The target is an anti-sigma factor antagonist from Thiorhodovibrio.

Target sequence: MMPSNGQHLDRNTNSMDILVEKQSDALVFVIKGRLDGSTAPRLQEQLISQLAAAPVVILDCAALDYISSAGLRVLLLATKECKKAKRPFGICNLQNEVQEVFKMSGFSSIIGIFDSREQALEKLVPPA

Starting binder sequence: SDEMLKEFIIDLLDKLPGPGEFLKEAVLLMNEEQQEYFIKRMKKFIKKQGLDKQLKKFKKFEKEFDEFMKKQ

A model of the two together, with the target as the first chain:
Amino acid sequence: MMPSNGQHLDRNTNSMDILVEKQSDALVFVIKGRLDGSTAPRLQEQLISQLAAAPVVILDCAALDYISSAGLRVLLLATKECKKAKRPFGICNLQNEVQEVFKMSGFSSIIGIFDSREQALEKLVPPA
Amino acid sequence: SDEMLKEFIIDLLDKLPGPGEFLKEAVLLMNEEQQEYFIKRMKKFIKKQGLDKQLKKFKKFEKEFDEFMKKQ
Repeated sequence: MMPSNGQHLDRNTNSMDILVEKQSDALVFVIKGRLDGSTAPRLQEQLISQLAAAPVVILDCAALDYISSAGLRVLLLATKECKKAKRPFGICNLQNEVQEVFKMSGFSSIIGIFDSREQALEKLVPPA
Repeated sequence: SDEMLKEFIIDLLDKLPGPGEFLKEAVLLMNEEQQEYFIKRMKKFIKKQGLDKQLKKFKKFEKEFDEFMKKQ
């Protein structure tokens, strides 16, 4: 009963991959697959744990195929935590359908969204 | 197409009032002009999609949000 909450039976966590890269003074989370109720907790854990230490955090969503309200909730939390810490946070490379979710939900007005990783780095990372 | 957006809206609003605090927190990060635009656009889309139950839930959210803002 209790062990079934765990690891392997959460099959949809394997529908999302996260690669963390350091580029300039930014920590870039490369997200692949689906950000939904089954995968959102893993992103939340990895992302929130890094927000205190990383000067700039960028999510690269070029391979992100789907987002649910649970996924957006994680991004809202990251936005609020970065605002509180006075650290930039942004998202880049959204695919068209996912971008429409951000626009319709109003999240595009509260989350920094950039067309490319290069644009995000230019805007969010201070000049040397 | 609107399929992912419709699915997202159903997902979001079927969980109200459960995610009501979440949606309120998101809207509070917007300025007043953005809030008005968001609420108007969301209602229009939900109505256009024929999502009557979700429209009722969203209108209840709007009313509760307006009451909350009067107390600020």

All structures and binding effects described here are inferred by computation rather than observed in experiments.

The predicted affinity of the L12K variant, set against the starting binder, comes out far behind. L12, in the binder's first helix, rests against target S69. With lysine there, no reliable bound arrangement emerges, so its contacts are unknown. A plausible inference is that this site poorly accommodates a charge in place of a nonpolar side chain.

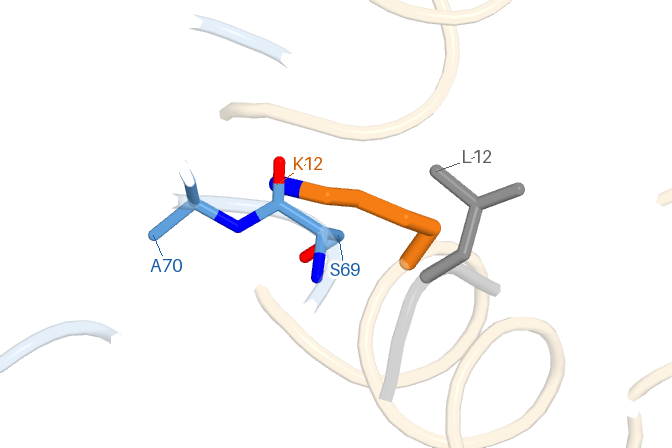
L12K laid onto the earlier design's pose near target S69 and A70, with the old side chain gray, the new one orange and target residues blue. The close-ups each come from a single predicted structure, whose polar contacts are dashed; a bond that most other predictions lack is treated as absent in the text.

Introducing L5V and L29F into the binder leaves its predicted affinity about the same. In the first helix, V5 keeps the leucine's contacts with target V101 and M104 and adds E100. In the second helix, F29 retains target K80 and I110, leaves L76 and reaches T79 and K83. The changes may each be neutral or may offset one another, and the starting binder remains the running best.

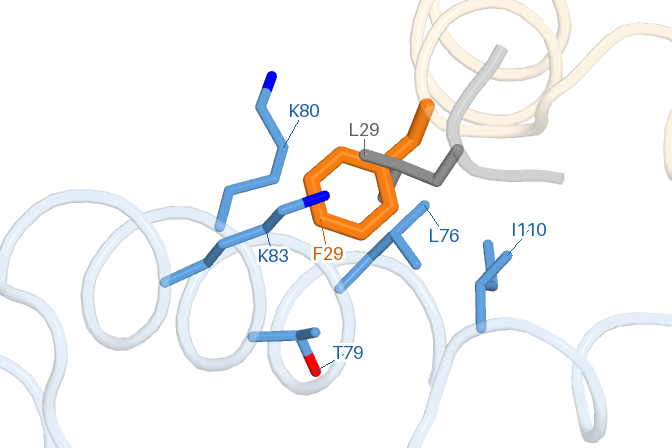
L29F with target L76, T79, K80, K83 and I110.

As a result of L5A, predicted affinity increases. Alanine gives up the leucine's steady contacts with target V101 and M104, while other parts of the binder adjust. Binder E7 gains a hydrogen bond to target Y66, binder L16 meets target S69, and binder F8 trades target S105 for F107. Binder A26 and M30 lose target L76 and G106, respectively. The small side chain may let the first helix settle more favorably. L5A is carried forward in the new running best.

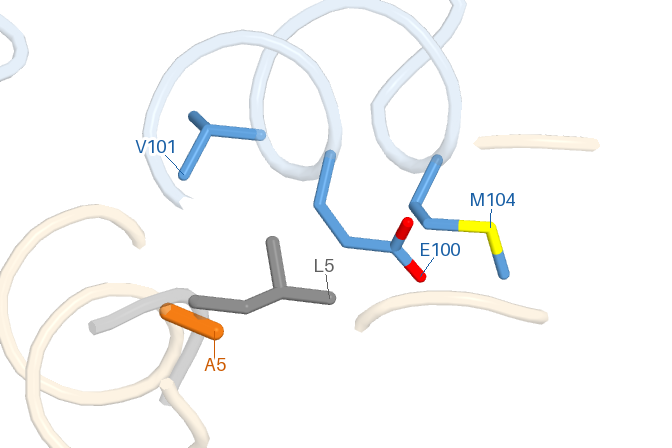
L5A with target E100, V101 and M104.

The variant with M4F and L29V is predicted to bind the target worse. F4, in the first helix, meets the same target residues as methionine: Y66, E97, V98 and V101. V29 likewise preserves contact with target K80 and I110 and a backbone hydrogen bond to K83. Elsewhere, contacts are rearranged, with binder F8 moving from target F107 to F102 and binder F38 losing target S105. The contacts do not show which change causes the decline, and neither is kept.

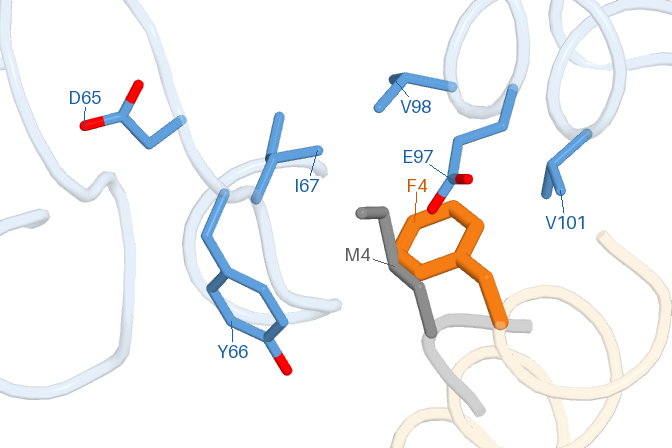
M4F with target D65, Y66, I67, E97, V98 and V101.

The modelled affinity of the variant with I9V and L13F, set against the running best, comes out ahead. Neither first-helix position has a steady target contact before or after. Binder P17 loses a backbone hydrogen bond to target R73, and binder F45 loses target S105, so the contacts do not explain the gain. An effect on the binder's internal packing is possible. Both changes join L5A in the running best.

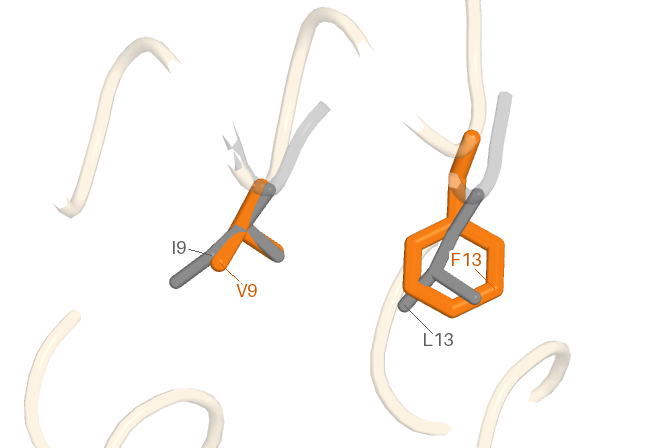
I9V and L13F, with no target residue close enough to be drawn.

Introducing E25M and M42I greatly lowers the binder's predicted affinity. E25, in the second helix, forms a salt bridge with target K80. Methionine cannot supply the negative charge and instead lies against target R73, L76 and L77. In the third helix, M42 grazes target M104 and S105, and I42 grazes only M104. Binder L16 also loses target S69, A70 and R73. The missing salt bridge is a plausible cause, although the paired changes cannot be separated.

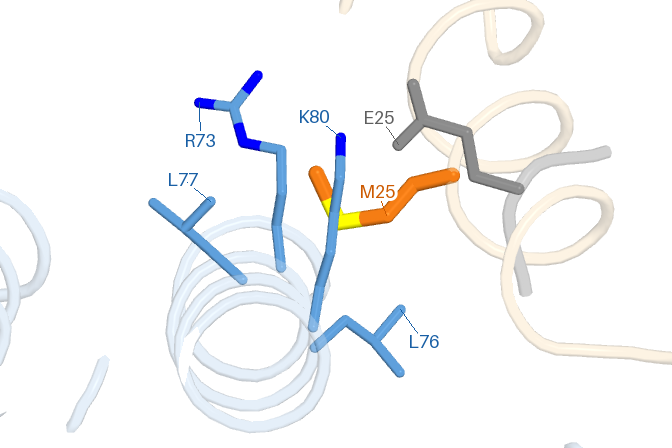
E25M with target R73, L76, L77 and K80.

As a result of F22I, computed affinity decreases sharply. The ring of F22, in the second helix, spans target L72, R73, L76 and F107, a largely hydrophobic patch. The smaller, branched isoleucine reaches only target S69 and L72. The first helix is affected too, as binder M4 loses target Y66 and binder F8 loses target S68 and S69. A few contacts form elsewhere, but hydrophobicity alone seems unable to replace the broad aromatic surface.

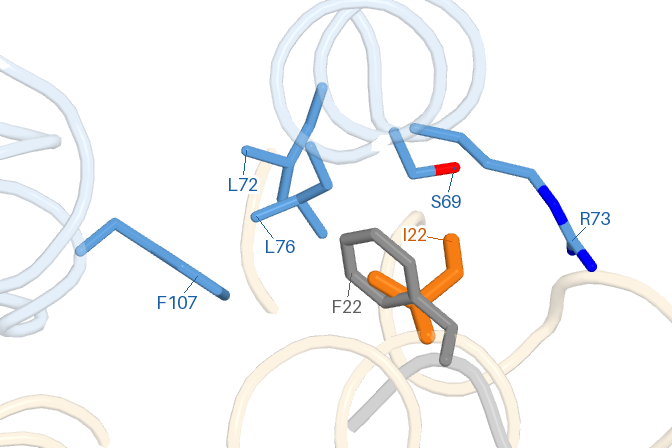
F22I with target S69, L72, R73, L76 and F107.

The variant with L16F and M42Q is predicted to bind the target far worse. L16, in the loop after the first helix, nestles against target S69, A70 and R73, whereas phenylalanine only skims S69 and R73. Q42 makes firmer contact with target M104 than methionine does, but binder F22 loses target F107. The ring may fit the loop site poorly, though the polar glutamine could also contribute.

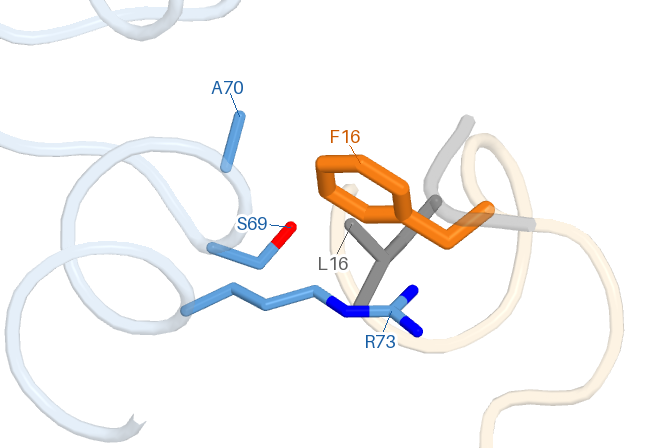
L16F with target S69, A70 and R73.

The predicted affinity of the variant with E7D and L29F, set against the running best, comes out far behind. Binder position 7, in the first helix, has only marginal contact with target Y66 as either acid. L29 touches target I110, and F29 extends to T79, K80 and K83 as well. The wider contact does not explain the loss. Aspartate generally favors helices less than glutamate, which may matter, but neither change is isolated.

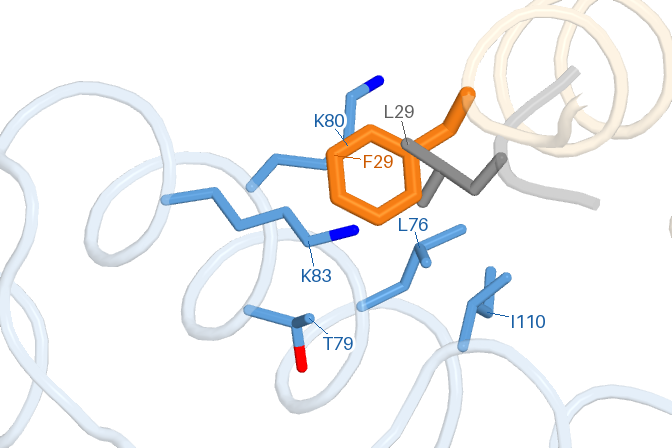
L29F with target L76, T79, K80, K83 and I110.

Introducing P17Y into the binder lowers its modelled affinity by a large margin. The loop proline only brushes target R73, while Y17 forms a backbone hydrogen bond to it. Binder F45 gains target S105, but binder M4 loses target Y66 and binder F8 loses target S69. Proline restricts the backbone, so it may hold the loop in a shape that seats the first helix, a role that the new hydrogen bond would not replace.

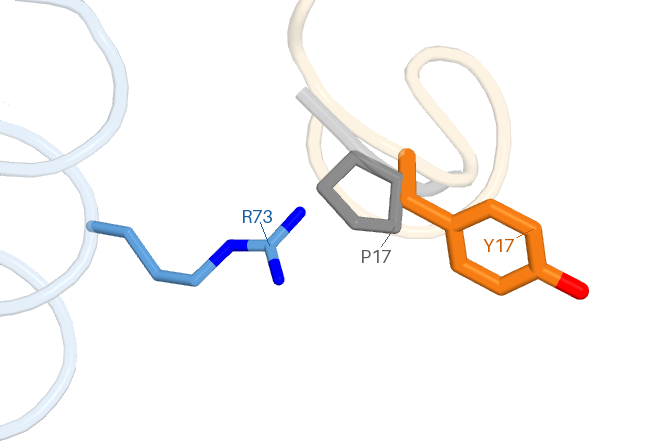
P17Y with target R73.

As a result of R41L, predicted affinity decreases. Both arginine and leucine at this third-helix position lie against target M104, so the contacts offer no explanation. Arginine's long chain and charged tip may suit the position better than a purely nonpolar side chain.

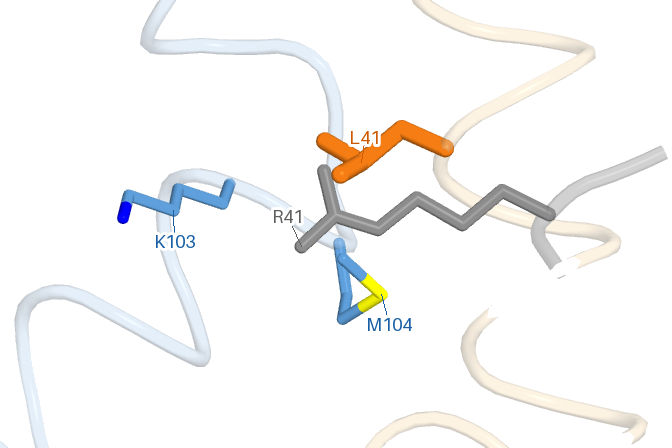
R41L with target K103 and M104.

The F8L variant is expected to bind the target far worse. F8 reaches from the first helix to target S68, S69, L72, V101 and S105. Leucine retains S68, S69 and L72 but falls short of V101 and S105. Binder D11 adds contact with target S69, while binder L16 loses target A70. The result suggests that leucine is too small to bridge the two target helices flanking this site.

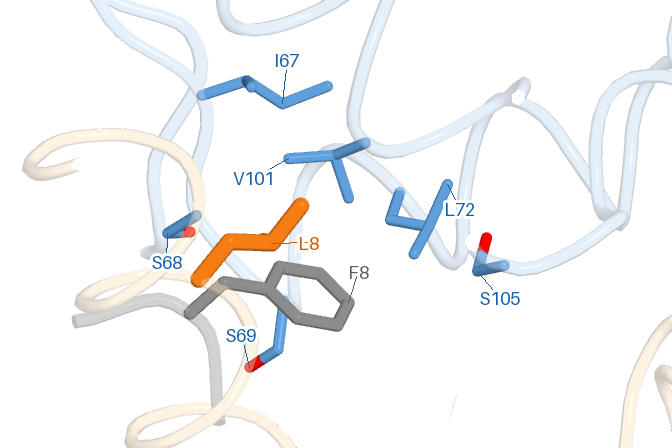
F8L with target I67, S68, S69, L72, V101 and S105.

The computed affinity of the variant with E25V and F38S, set against the running best, comes out far behind. V25 touches target L76 but gives up the salt bridge to K80. In the third helix, F38 covers target S105 and G106, and serine replaces that cover with a hydrogen bond to the S105 backbone. Binder L16 also loses target R73. Either change could be responsible, although both designs that remove the charge of E25 fare poorly.

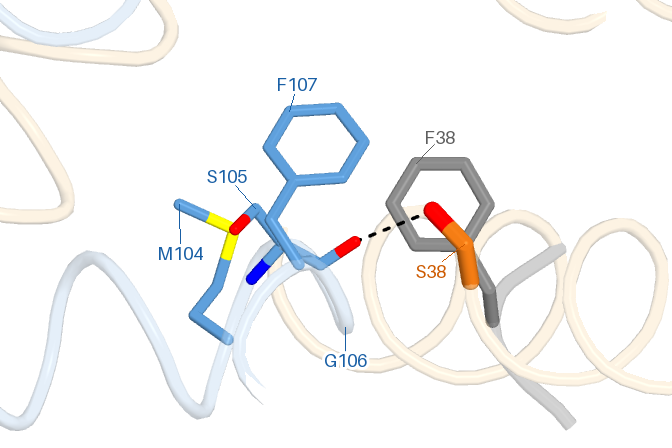
F38S with target M104, S105, G106 and F107.

Introducing A26P into the binder sharply lowers its predicted affinity. A26 makes light contact with target L76 and I110, while proline presses against L76 and F107. Binder V9 and M30 gain contacts, but binder L16 loses target S69 and A70, and binder F22 loses target L72. Proline cannot donate a backbone hydrogen bond, so it probably distorts the second helix and displaces these better-placed residues.

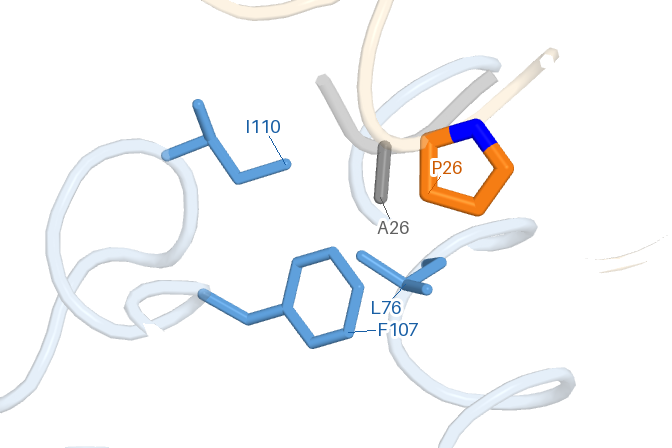
A26P with target L76, F107 and I110.

As a result of L16W, modelled affinity decreases greatly. Tryptophan keeps the leucine's contacts with target S69, A70 and R73 and adds a hydrogen bond to S69. Farther away, binder D2 comes close to the like-charged target E100, and binder Y37 replaces F38 against target G106. The local contacts do not explain the loss. Together with the design containing L16F, the result suggests that a bulky ring here disturbs the wider fit.

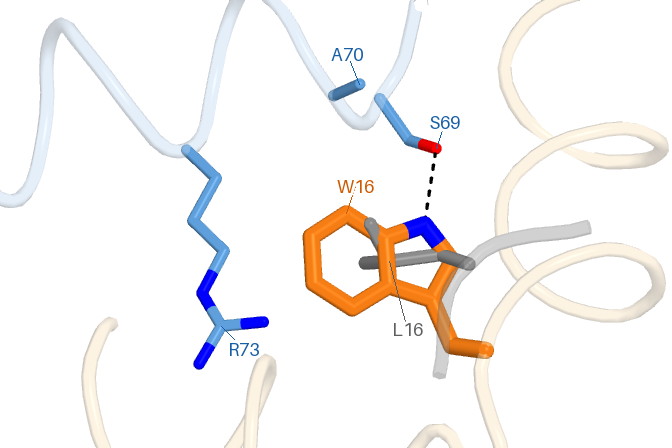
L16W with target S69, A70 and R73.

The F8Q variant is predicted to bind the target far worse. Glutamine forms hydrogen bonds to target Y66 and the backbone of S69, and it still touches S68 and V101. It loses the ring's contacts with target L72 and S105, and binder L16 again loses target A70. As with leucine, the site appears to miss the aromatic ring, and polar bonds do not compensate.

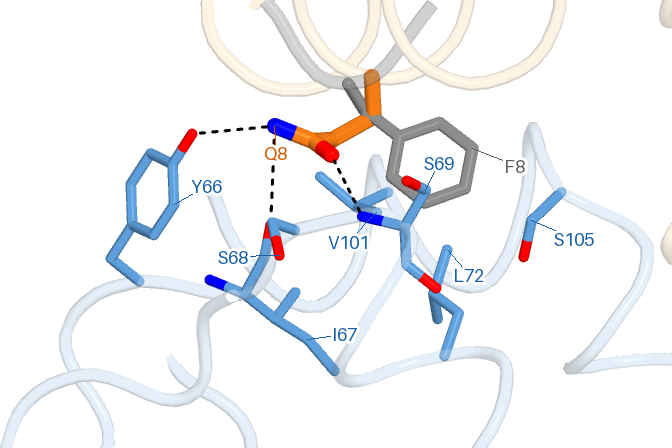
F8Q with target Y66, I67, S68, S69, L72, V101 and S105.

The predicted affinity of the F8Y variant, set against the running best, comes out ahead. Tyrosine preserves the ring and its contacts with target S69, L72, V101 and S105, losing only S68. Its hydroxyl may suit a site bordered by serines, but no new hydrogen bond to the target appears, so the contacts leave the gain unexplained. F8Y is carried forward in the running best.

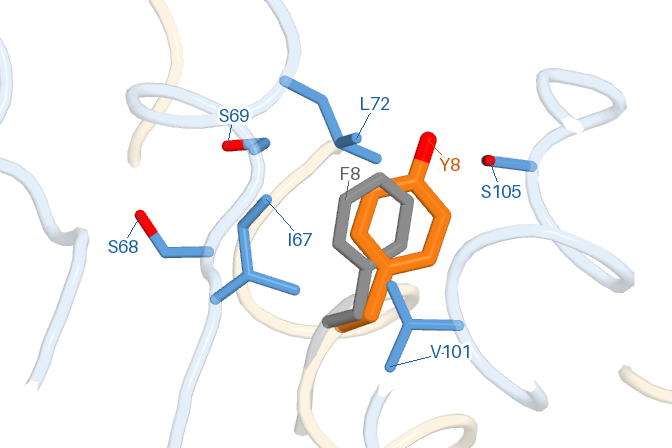
F8Y with target I67, S68, S69, L72, V101 and S105.

Introducing D11H and L29F greatly lowers the binder's predicted affinity. D11, in the first helix, forms hydrogen bonds to both the side chain and the backbone of target S69, whereas histidine makes no lasting target contact. F29 adds target L76, T79, K80 and K83 to the existing I110 contact, while binder L16 loses target S69 and A70. Losing the aspartate's bonds is a likely cause, but L29F is never tested alone and may share responsibility.

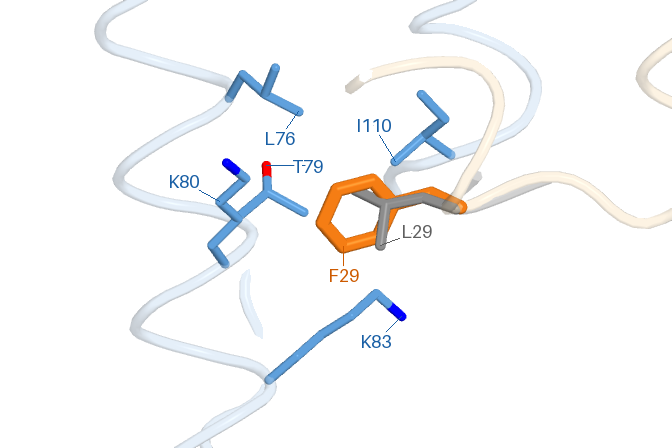
L29F with target L76, T79, K80, K83 and I110.

The best design overall carries L5A, F8Y, I9V and L13F. It is predicted to bind far better than the starting binder, and its interface is modelled with confidence.

Final binder sequence: SDEMAKEYVIDLFDKLPGPGEFLKEAVLLMNEEQQEYFIKRMKKFIKKQGLDKQLKKFKKFEKEFDEFMKKQ

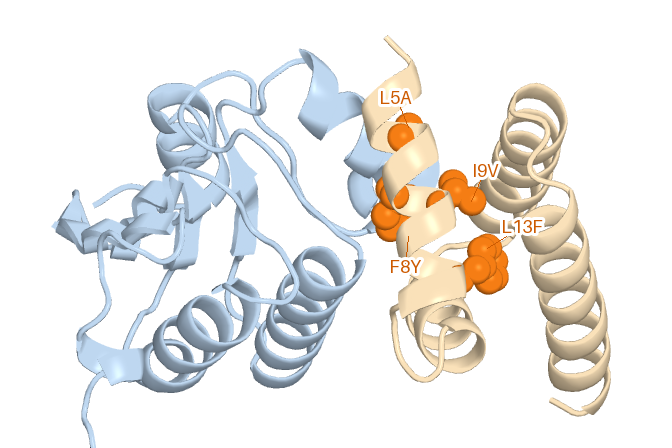
The whole final complex, with the target pale blue, the binder pale orange and the side chains that differ from the start shown as orange spheres.

Against this target, the predictions favor aromatic rings at two binder positions. Position 8 spans target S69, L72, V101 and S105, with tyrosine preferred to phenylalanine, and F22 covers target L72, R73, L76 and F107. Around target S69, they favor nonpolar L12, leucine at binder position 16 and proline at 17. Retaining the hydrogen bonds from binder D11 to target S69 and the salt bridge from binder E25 to target K80 also appears favorable, as does retaining binder M4 and F38, though this evidence comes only from paired changes. Near target K103 and M104, the predictions prefer a small alanine at binder position 5 and arginine over leucine at 41. The binder's V9 and F13 help as a pair without steady target contact.

The predictions disfavor lysine at binder position 12, smaller nonaromatic side chains at 8 or 22, bulky rings at 16 and proline at 26 in the second helix. Added contact is not enough in itself: no design with phenylalanine at binder position 29 improves, and the new hydrogen bonds from Q8, W16 and Y17 all accompany large predicted losses.